Scientist: The target is 1-deoxy-D-xylulose-5-phosphate synthase.

Target sequence: MSKYSDKYLISEWRTAPKRAIRDGVGEALVKIGEDERVVVLSADLAGSTRVDKFAETFPDRFFELGVAEQNMAGVAAGVAFTGLIPFMASYAAFSPGRNWEQIRISIALSKANVKIIGSHGGVATGKNGPSHQGTEDIALTRVLPNMTVLTPADATQCQTMIEAAYKLVGPVYIRTARPETPNFTKKYDFDWEN

Starting binder: GIDARLFRLPVMSDEELKEVADEFADQLKEVLRKSGDKNSPEVQNAKLLLLAAYFAKRENGIPLSPELREAIQSVFGISR

Co-folded model of the target and the binder:
Amino acid sequence: MSKYSDKYLISEWRTAPKRAIRDGVGEALVKIGEDERVVVLSADLAGSTRVDKFAETFPDRFFELGVAEQNMAGVAAGVAFTGLIPFMASYAAFSPGRNWEQIRISIALSKANVKIIGSHGGVATGKNGPSHQGTEDIALTRVLPNMTVLTPADATQCQTMIEAAYKLVGPVYIRTARPETPNFTKKYDFDWEN
Amino acid sequence: GIDARLFRLPVMSDEELKEVADEFADQLKEVLRKSGDKNSPEVQNAKLLLLAAYFAKRENGIPLSPELREAIQSVFGISR
């Protein structure tokens, strides 16, 4: 127990600095963006989803597609089949909430190497009301075939999980969240085989 | 909409892929000429199609024409 907590948890977790889970997105994408195969697709929410740091660092591999999450899912699938590694980002209420059928057909069933970032999942999104509350995103993605679903606990784990998703060949959904919470996990290299 | 040829890029013949990649490069040039905003969704979509075609050619080991290689380097900074 304590040996595991030493590997994965900081020793001072009770006073850990607060960070939003979504803040791990930009750090991870900039790191893996050294690989020219990585592209990022956005549906008008780059700042809120924290993919804007990738856009600033690698502007020629960032694609703002406008408010069109259904189109973004189809494009991401087609792009993935060419050998690129697309990360598509929107609010969880819209992706998978609005584009679930496109994700099911084009990404999950086809085993496309697409990474889906669903921002502001759960009831913690509160300010935007019911139309933006992505409370069902985990259920919607876990029922899909071939889909790996990741729910990072803090910003550090979000960075770890996005880097792990980059290494995995196949569809991955990563939920992020907006509120700042204690950042208590240590950075580690995720091993899919264990 | 989505250009349906995007889904066929990985399975196109060498000749078809060369033709489609050149067409996507021409489409990007045309959209850039007409657009007042290099960051518009129309330009972004055209860039993405060209990048996808480039990677499809590279994945299949199809040689790039010198003109297409130079266009990819100019737009994306990719040196292959």

Colleague: Every structure and binding outcome here comes from computation, not measurement.

Scientist: Does the binder mutation Arg58→Trp weaken or strengthen its grip?

Colleague: It is predicted to weaken it. Arg58, on the binder's third helix, forms a salt bridge with the target's Glu36. Tryptophan cannot supply that positive charge, and the candidate has no reliable docked position. The starting design remains our template.

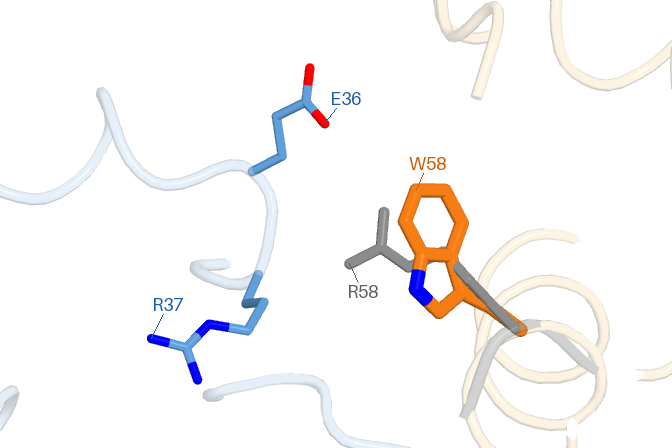
Arg58→Trp near target Glu36 and Arg37, with the old side chain gray, the new one orange and target residues blue. In every panel, a dashed line is a polar contact in that particular model; the text counts only contacts that most of the models share.

Scientist: Is Gly1→Met + Asp14→Pro expected to keep, gain or lose binding?

Colleague: Likely to keep it, so the template stands. Either residue at position 1 only grazes the target's Asn71, and position 14, on the second helix, makes no lasting contact before or after.

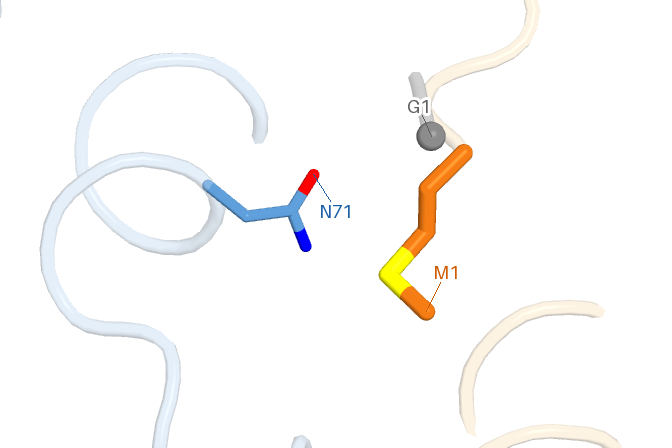
Gly1→Met beside target Asn71.

Scientist: Should I expect Leu6→Asn to boost binding?

Colleague: No, expect a decline. Leu6, on the first helix, lies against the target's Val75 and Gly78. Polar asparagine probably suits that greasy patch poorly, and no convincing complex emerges. Leucine stays.

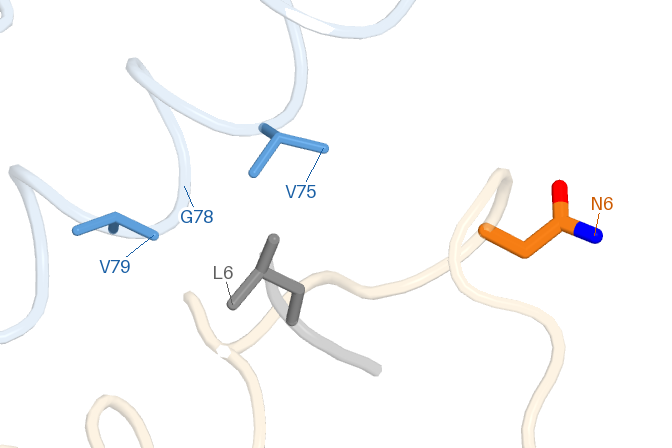
Leu6→Asn overlaid on the template's pose, with target Val75, Gly78 and Val79.

Scientist: Does Pro10→Phe loosen or tighten the hold?

Colleague: Neither, the predicted hold is essentially unchanged. Both residues rest on the target's Phe81. Elsewhere, binder Asp3 replaces Ile2 against target Gly74 and Val75, and binder Lys47 pairs with target Asp60. The larger ring brings no net benefit, so proline stays.

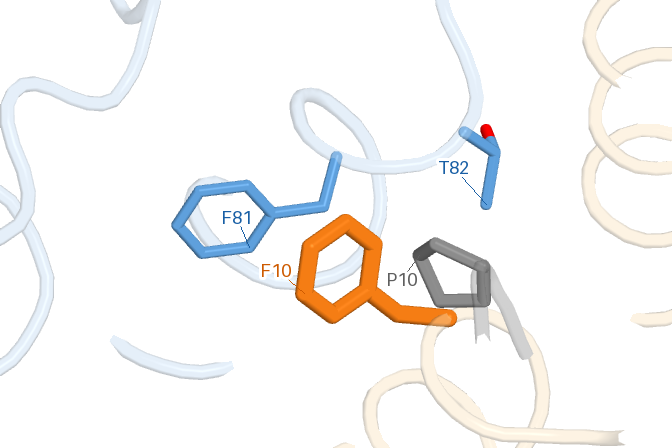
Pro10→Phe with target Phe81 and Thr82.

Scientist: Would Phe7→His keep, gain or lose binding?

Colleague: It is likely to gain. Phe7, on the first helix, covers the target's Gly74 and Gly78. Histidine sits against Ala77 and Gly78 and hydrogen-bonds to the Gly74 backbone. Glycines leave the backbone accessible, which may favor a ring with polar atoms. The Lys47 salt bridge to target Asp60 also appears. This candidate becomes the template.

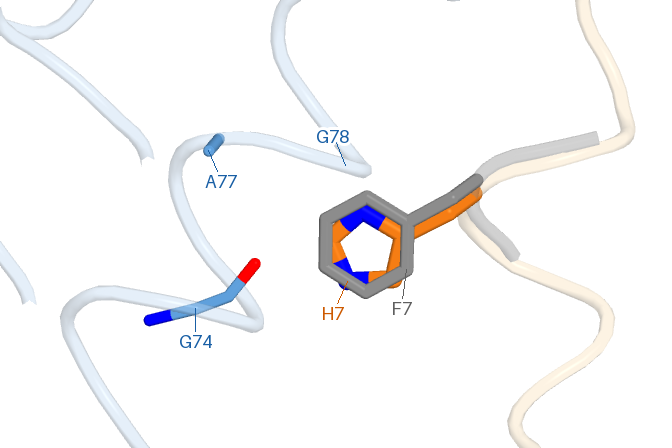
Phe7→His with target Gly74, Ala77 and Gly78.

Scientist: Should Leu51→Arg improve binding?

Colleague: No, a decline is predicted. Leu51, on the third helix, nestles against the target's hydrophobic Phe63 and Leu84. Arginine keeps Phe63 and hydrogen-bonds to the Asp60 backbone, but leaves Leu84 and brings its charge close to the target's Arg61. Repulsion and poorer packing plausibly outweigh the new bond, and binder His7 loses its hydrogen bond too. We keep leucine.

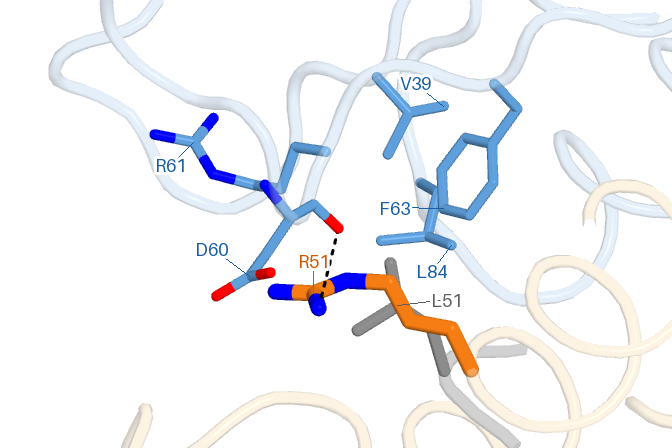
Leu51→Arg among target Asp60, Arg61, Phe63 and Leu84.

Scientist: Does Glu59→Lys weaken or strengthen the grip?

Colleague: It strengthens the modelled grip. Glu59, on the third helix, only brushes the target's Thr82, whereas lysine hydrogen-bonds to the Phe81 backbone. Its long, positive side chain probably suits a carbonyl near the end of that target helix. The gain comes even though binder His7 loses its Gly74 bond and Gly78 contact. Lys59 joins the template.

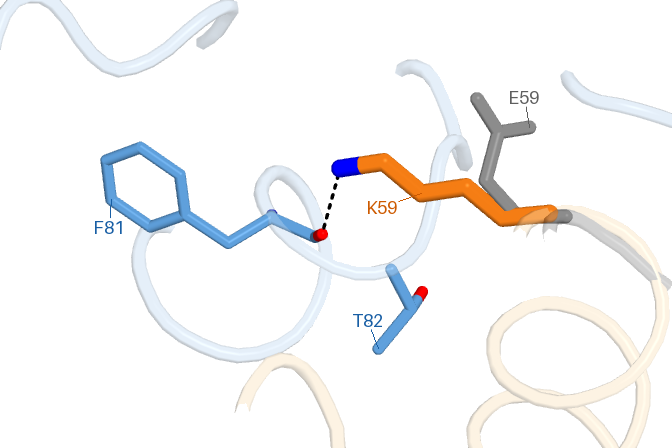
Glu59→Lys with target Phe81 and Thr82.

Scientist: What is expected of Leu51→Pro + Phe55→Ile: binding kept, gained or lost?

Colleague: Likely lost, by a wide margin, with no dependable binding position. In the template, Leu51 meets target Phe63 and Leu84, while Phe55 spans target Glu36, Arg37, Thr82 and Leu84. Proline may disrupt the third helix, and isoleucine offers less surface than the ring. Their effects cannot be separated, and neither is kept.

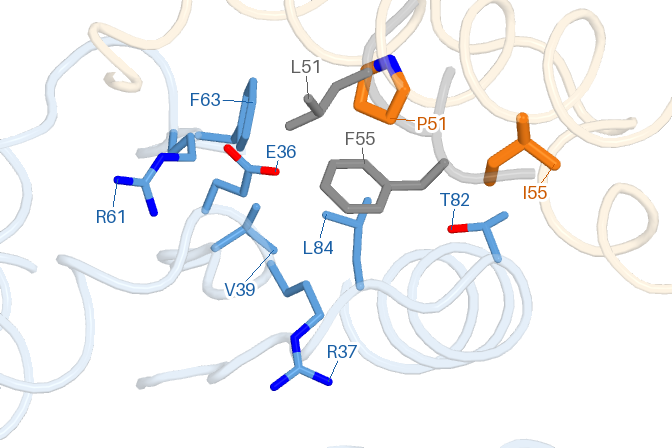
Leu51→Pro + Phe55→Ile overlaid on the template's pose, with target Glu36, Arg37, Phe63, Thr82 and Leu84.

Scientist: Should I expect a boost from Lys59→Ser + Phe76→Met?

Colleague: No, expect a steep decline, and the binder's placement becomes uncertain. Serine is probably too short for lysine's bond to target Phe81, and methionine replaces the fourth-helix ring that leans on target Asp60. Either could be responsible. The template is unchanged.

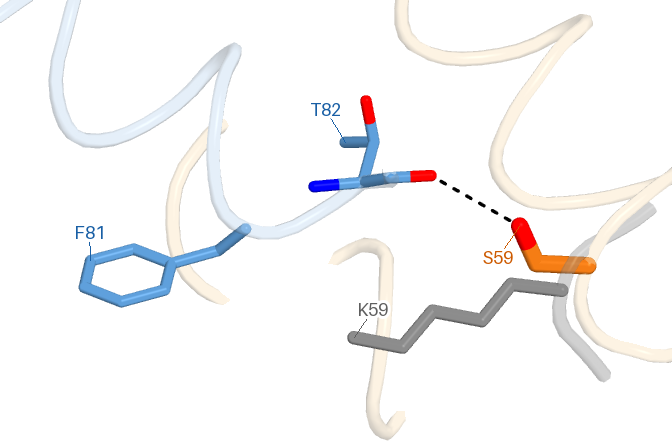
Lys59→Ser near target Phe81 and Thr82.

Scientist: Does Asp3→Ala + Ala52→Ser weaken or strengthen binding?

Colleague: The prediction is stronger binding. Asp3 has no stable contact in the template, but alanine tucks against the target's Gly74 and Val75, a surface that plausibly prefers something small and uncharged. Position 52, on the third helix, only skims target Thr82 and Leu84, adding Val79 as serine. Binder His7 now hydrogen-bonds to the backbones of both Gly74 and Gly78. Neither mutation can take sole credit, and both enter the template.

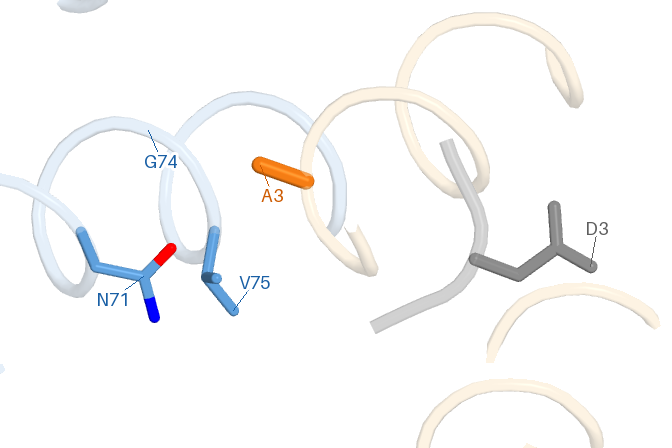
Asp3→Ala, with the old binder overlaid on the new pose, beside target Asn71, Gly74 and Val75.

Scientist: Is Leu51→Phe expected to keep, gain or lose binding?

Colleague: Likely to lose a great deal. The ring retains the target's Phe63 and Leu84 and adds Arg61, but binder Lys47 loses its salt bridge to Asp60 and binder Phe55 loses contact with Glu36. The extra bulk seems to unsettle its neighbors, so being hydrophobic is not enough here. Leucine remains.

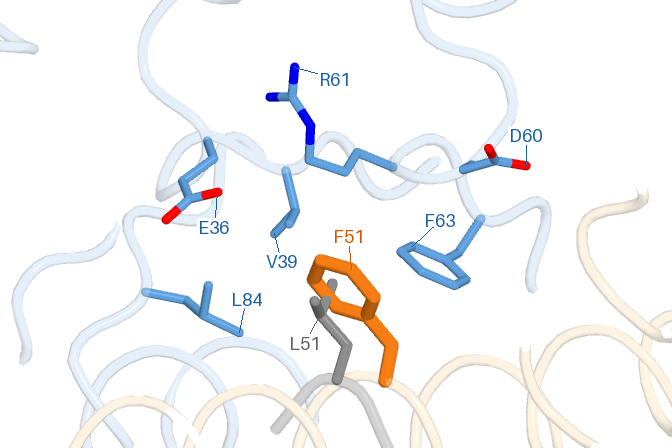
Leu51→Phe among target Asp60, Arg61, Phe63 and Leu84.

Scientist: Would Ile2→Leu + Lys47→Arg boost binding?

Colleague: No, expect a drop. Leucine settles onto the target's Val75, which isoleucine only grazes. On the third helix, arginine trades lysine's salt bridge with target Asp60 for hydrogen bonds to the Pro59 and Asp60 backbones and contact with Phe63. Binder Gln44 also loses its bond to the target's Glu64 backbone. Those losses may outweigh the gains, though the pair leaves the cause open. Neither carries forward.

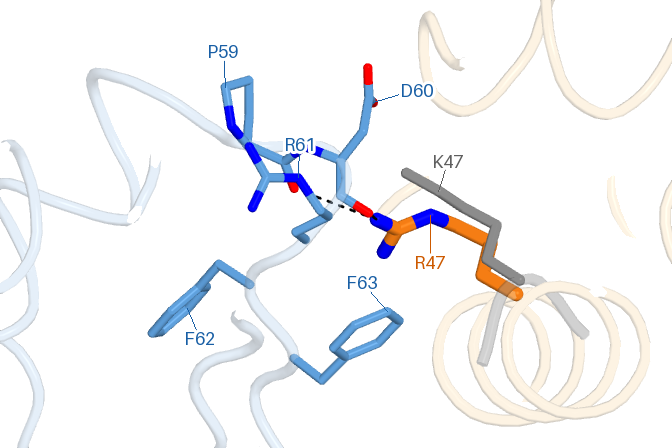
Lys47→Arg with target Pro59, Asp60 and Phe63.

Scientist: Does Phe55→Trp + Lys59→Asp tighten or loosen the grip?

Colleague: It is predicted to loosen it greatly. Tryptophan keeps the target's Glu36, Arg37 and Leu84 but gives up Thr82. Aspartate loses lysine's bond to the Phe81 backbone and scarcely reaches Thr82. A short acid cannot donate that hydrogen bond, although tryptophan's bulk may also matter. The template stands.

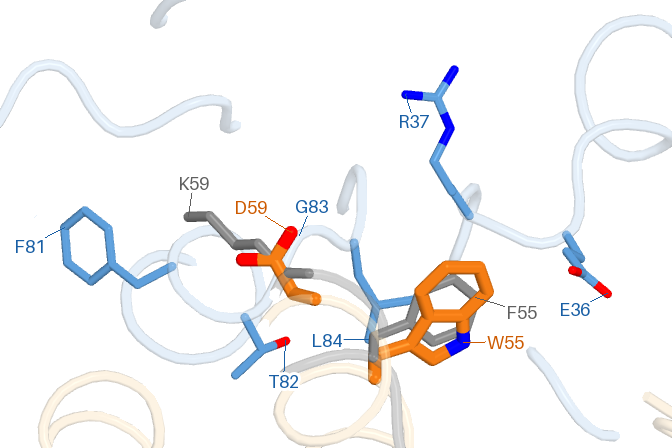
Phe55→Trp + Lys59→Asp with target Glu36, Arg37, Phe81, Thr82 and Leu84.

Scientist: Would Ala56→Ser + Phe76→Lys keep, gain or lose binding?

Colleague: A large loss is likely. Ala56, on the third helix, fits against the target's Thr82, which serine hardly meets. At position 76, the ring's packing on target Asp60 gives way to a backbone hydrogen bond, with no salt bridge. Binder His7, Lys47 and Ile78 also lose packing, against Phe81, Asp60 and Glu36 respectively. A looser overall fit may explain it, and neither mutation is kept.

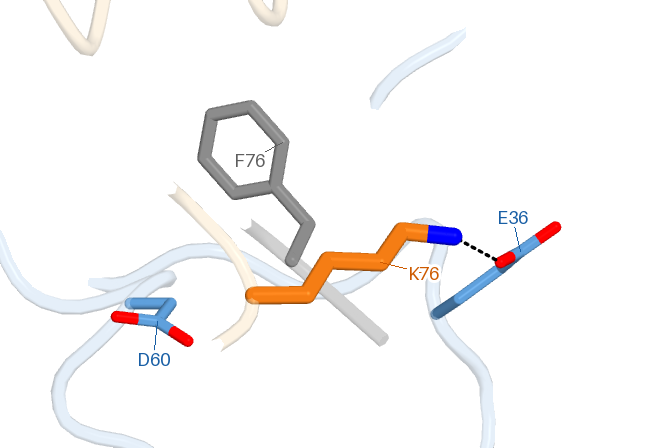
Phe76→Lys with target Glu36 and Asp60.

Scientist: Should I expect Ser52→His + Lys59→Ile to boost binding?

Colleague: No, expect a sharp decline, with no trustworthy docked arrangement. Histidine may crowd the space beside the target's Val79, Thr82 and Leu84, and isoleucine's side chain cannot hydrogen-bond to Phe81. The blame could lie with either, and the template stays.

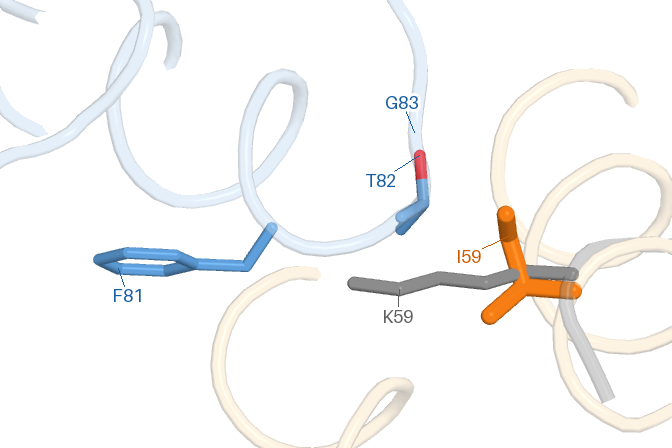
Lys59→Ile overlaid on the template's pose, with target Phe81, Thr82 and Gly83.

Scientist: Which design comes out best?

Colleague: The one carrying Asp3→Ala + Phe7→His + Ala52→Ser + Glu59→Lys. Its predicted binding is far better than the starting design's, and its interface is modelled with confidence.

Final binder: GIAARLHRLPVMSDEELKEVADEFADQLKEVLRKSGDKNSPEVQNAKLLLLSAYFAKRKNGIPLSPELREAIQSVFGISR

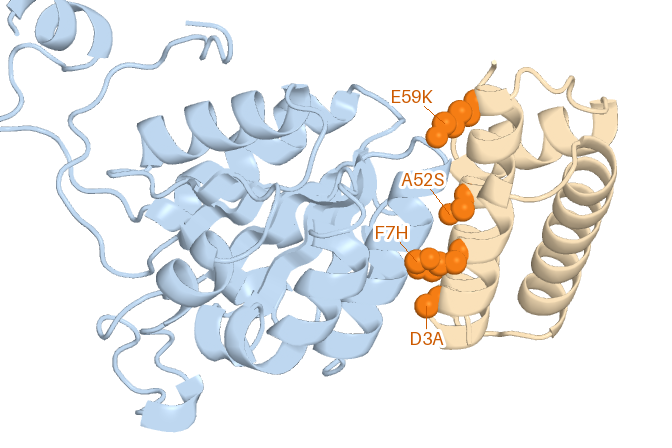
The whole final complex, with the target pale blue, the binder pale orange and side chains that differ from the start as orange spheres.

Scientist: What does this target want from a binder?

Colleague: The predictions favor close nonpolar packing supported by well-placed polar bonds. On the binder's first helix, that means small Ala3 and hydrophobic Leu6 over the target's Gly74 to Val79 stretch, with His7 bonding to the glycine backbones. On the third helix, Leu48, Leu51 and Phe55 together cover target Phe63, Val79, Thr82 and Leu84, beside small residues at 52 and 56.

Around that core, they favor positive side chains: Lys47 for target Asp60, Arg58 for Glu36 and Lys59 for the Phe81 backbone. Gln44 bonds to the target's Glu64 backbone, and Phe76 rests on Asp60.

They argue against polar asparagine at binder position 6, charge or extra bulk at 51, tryptophan at 58 and giving up lysine at 59. The case for keeping residues 47, 52, 55, 56 and 76 is less certain, because they change only in pairs.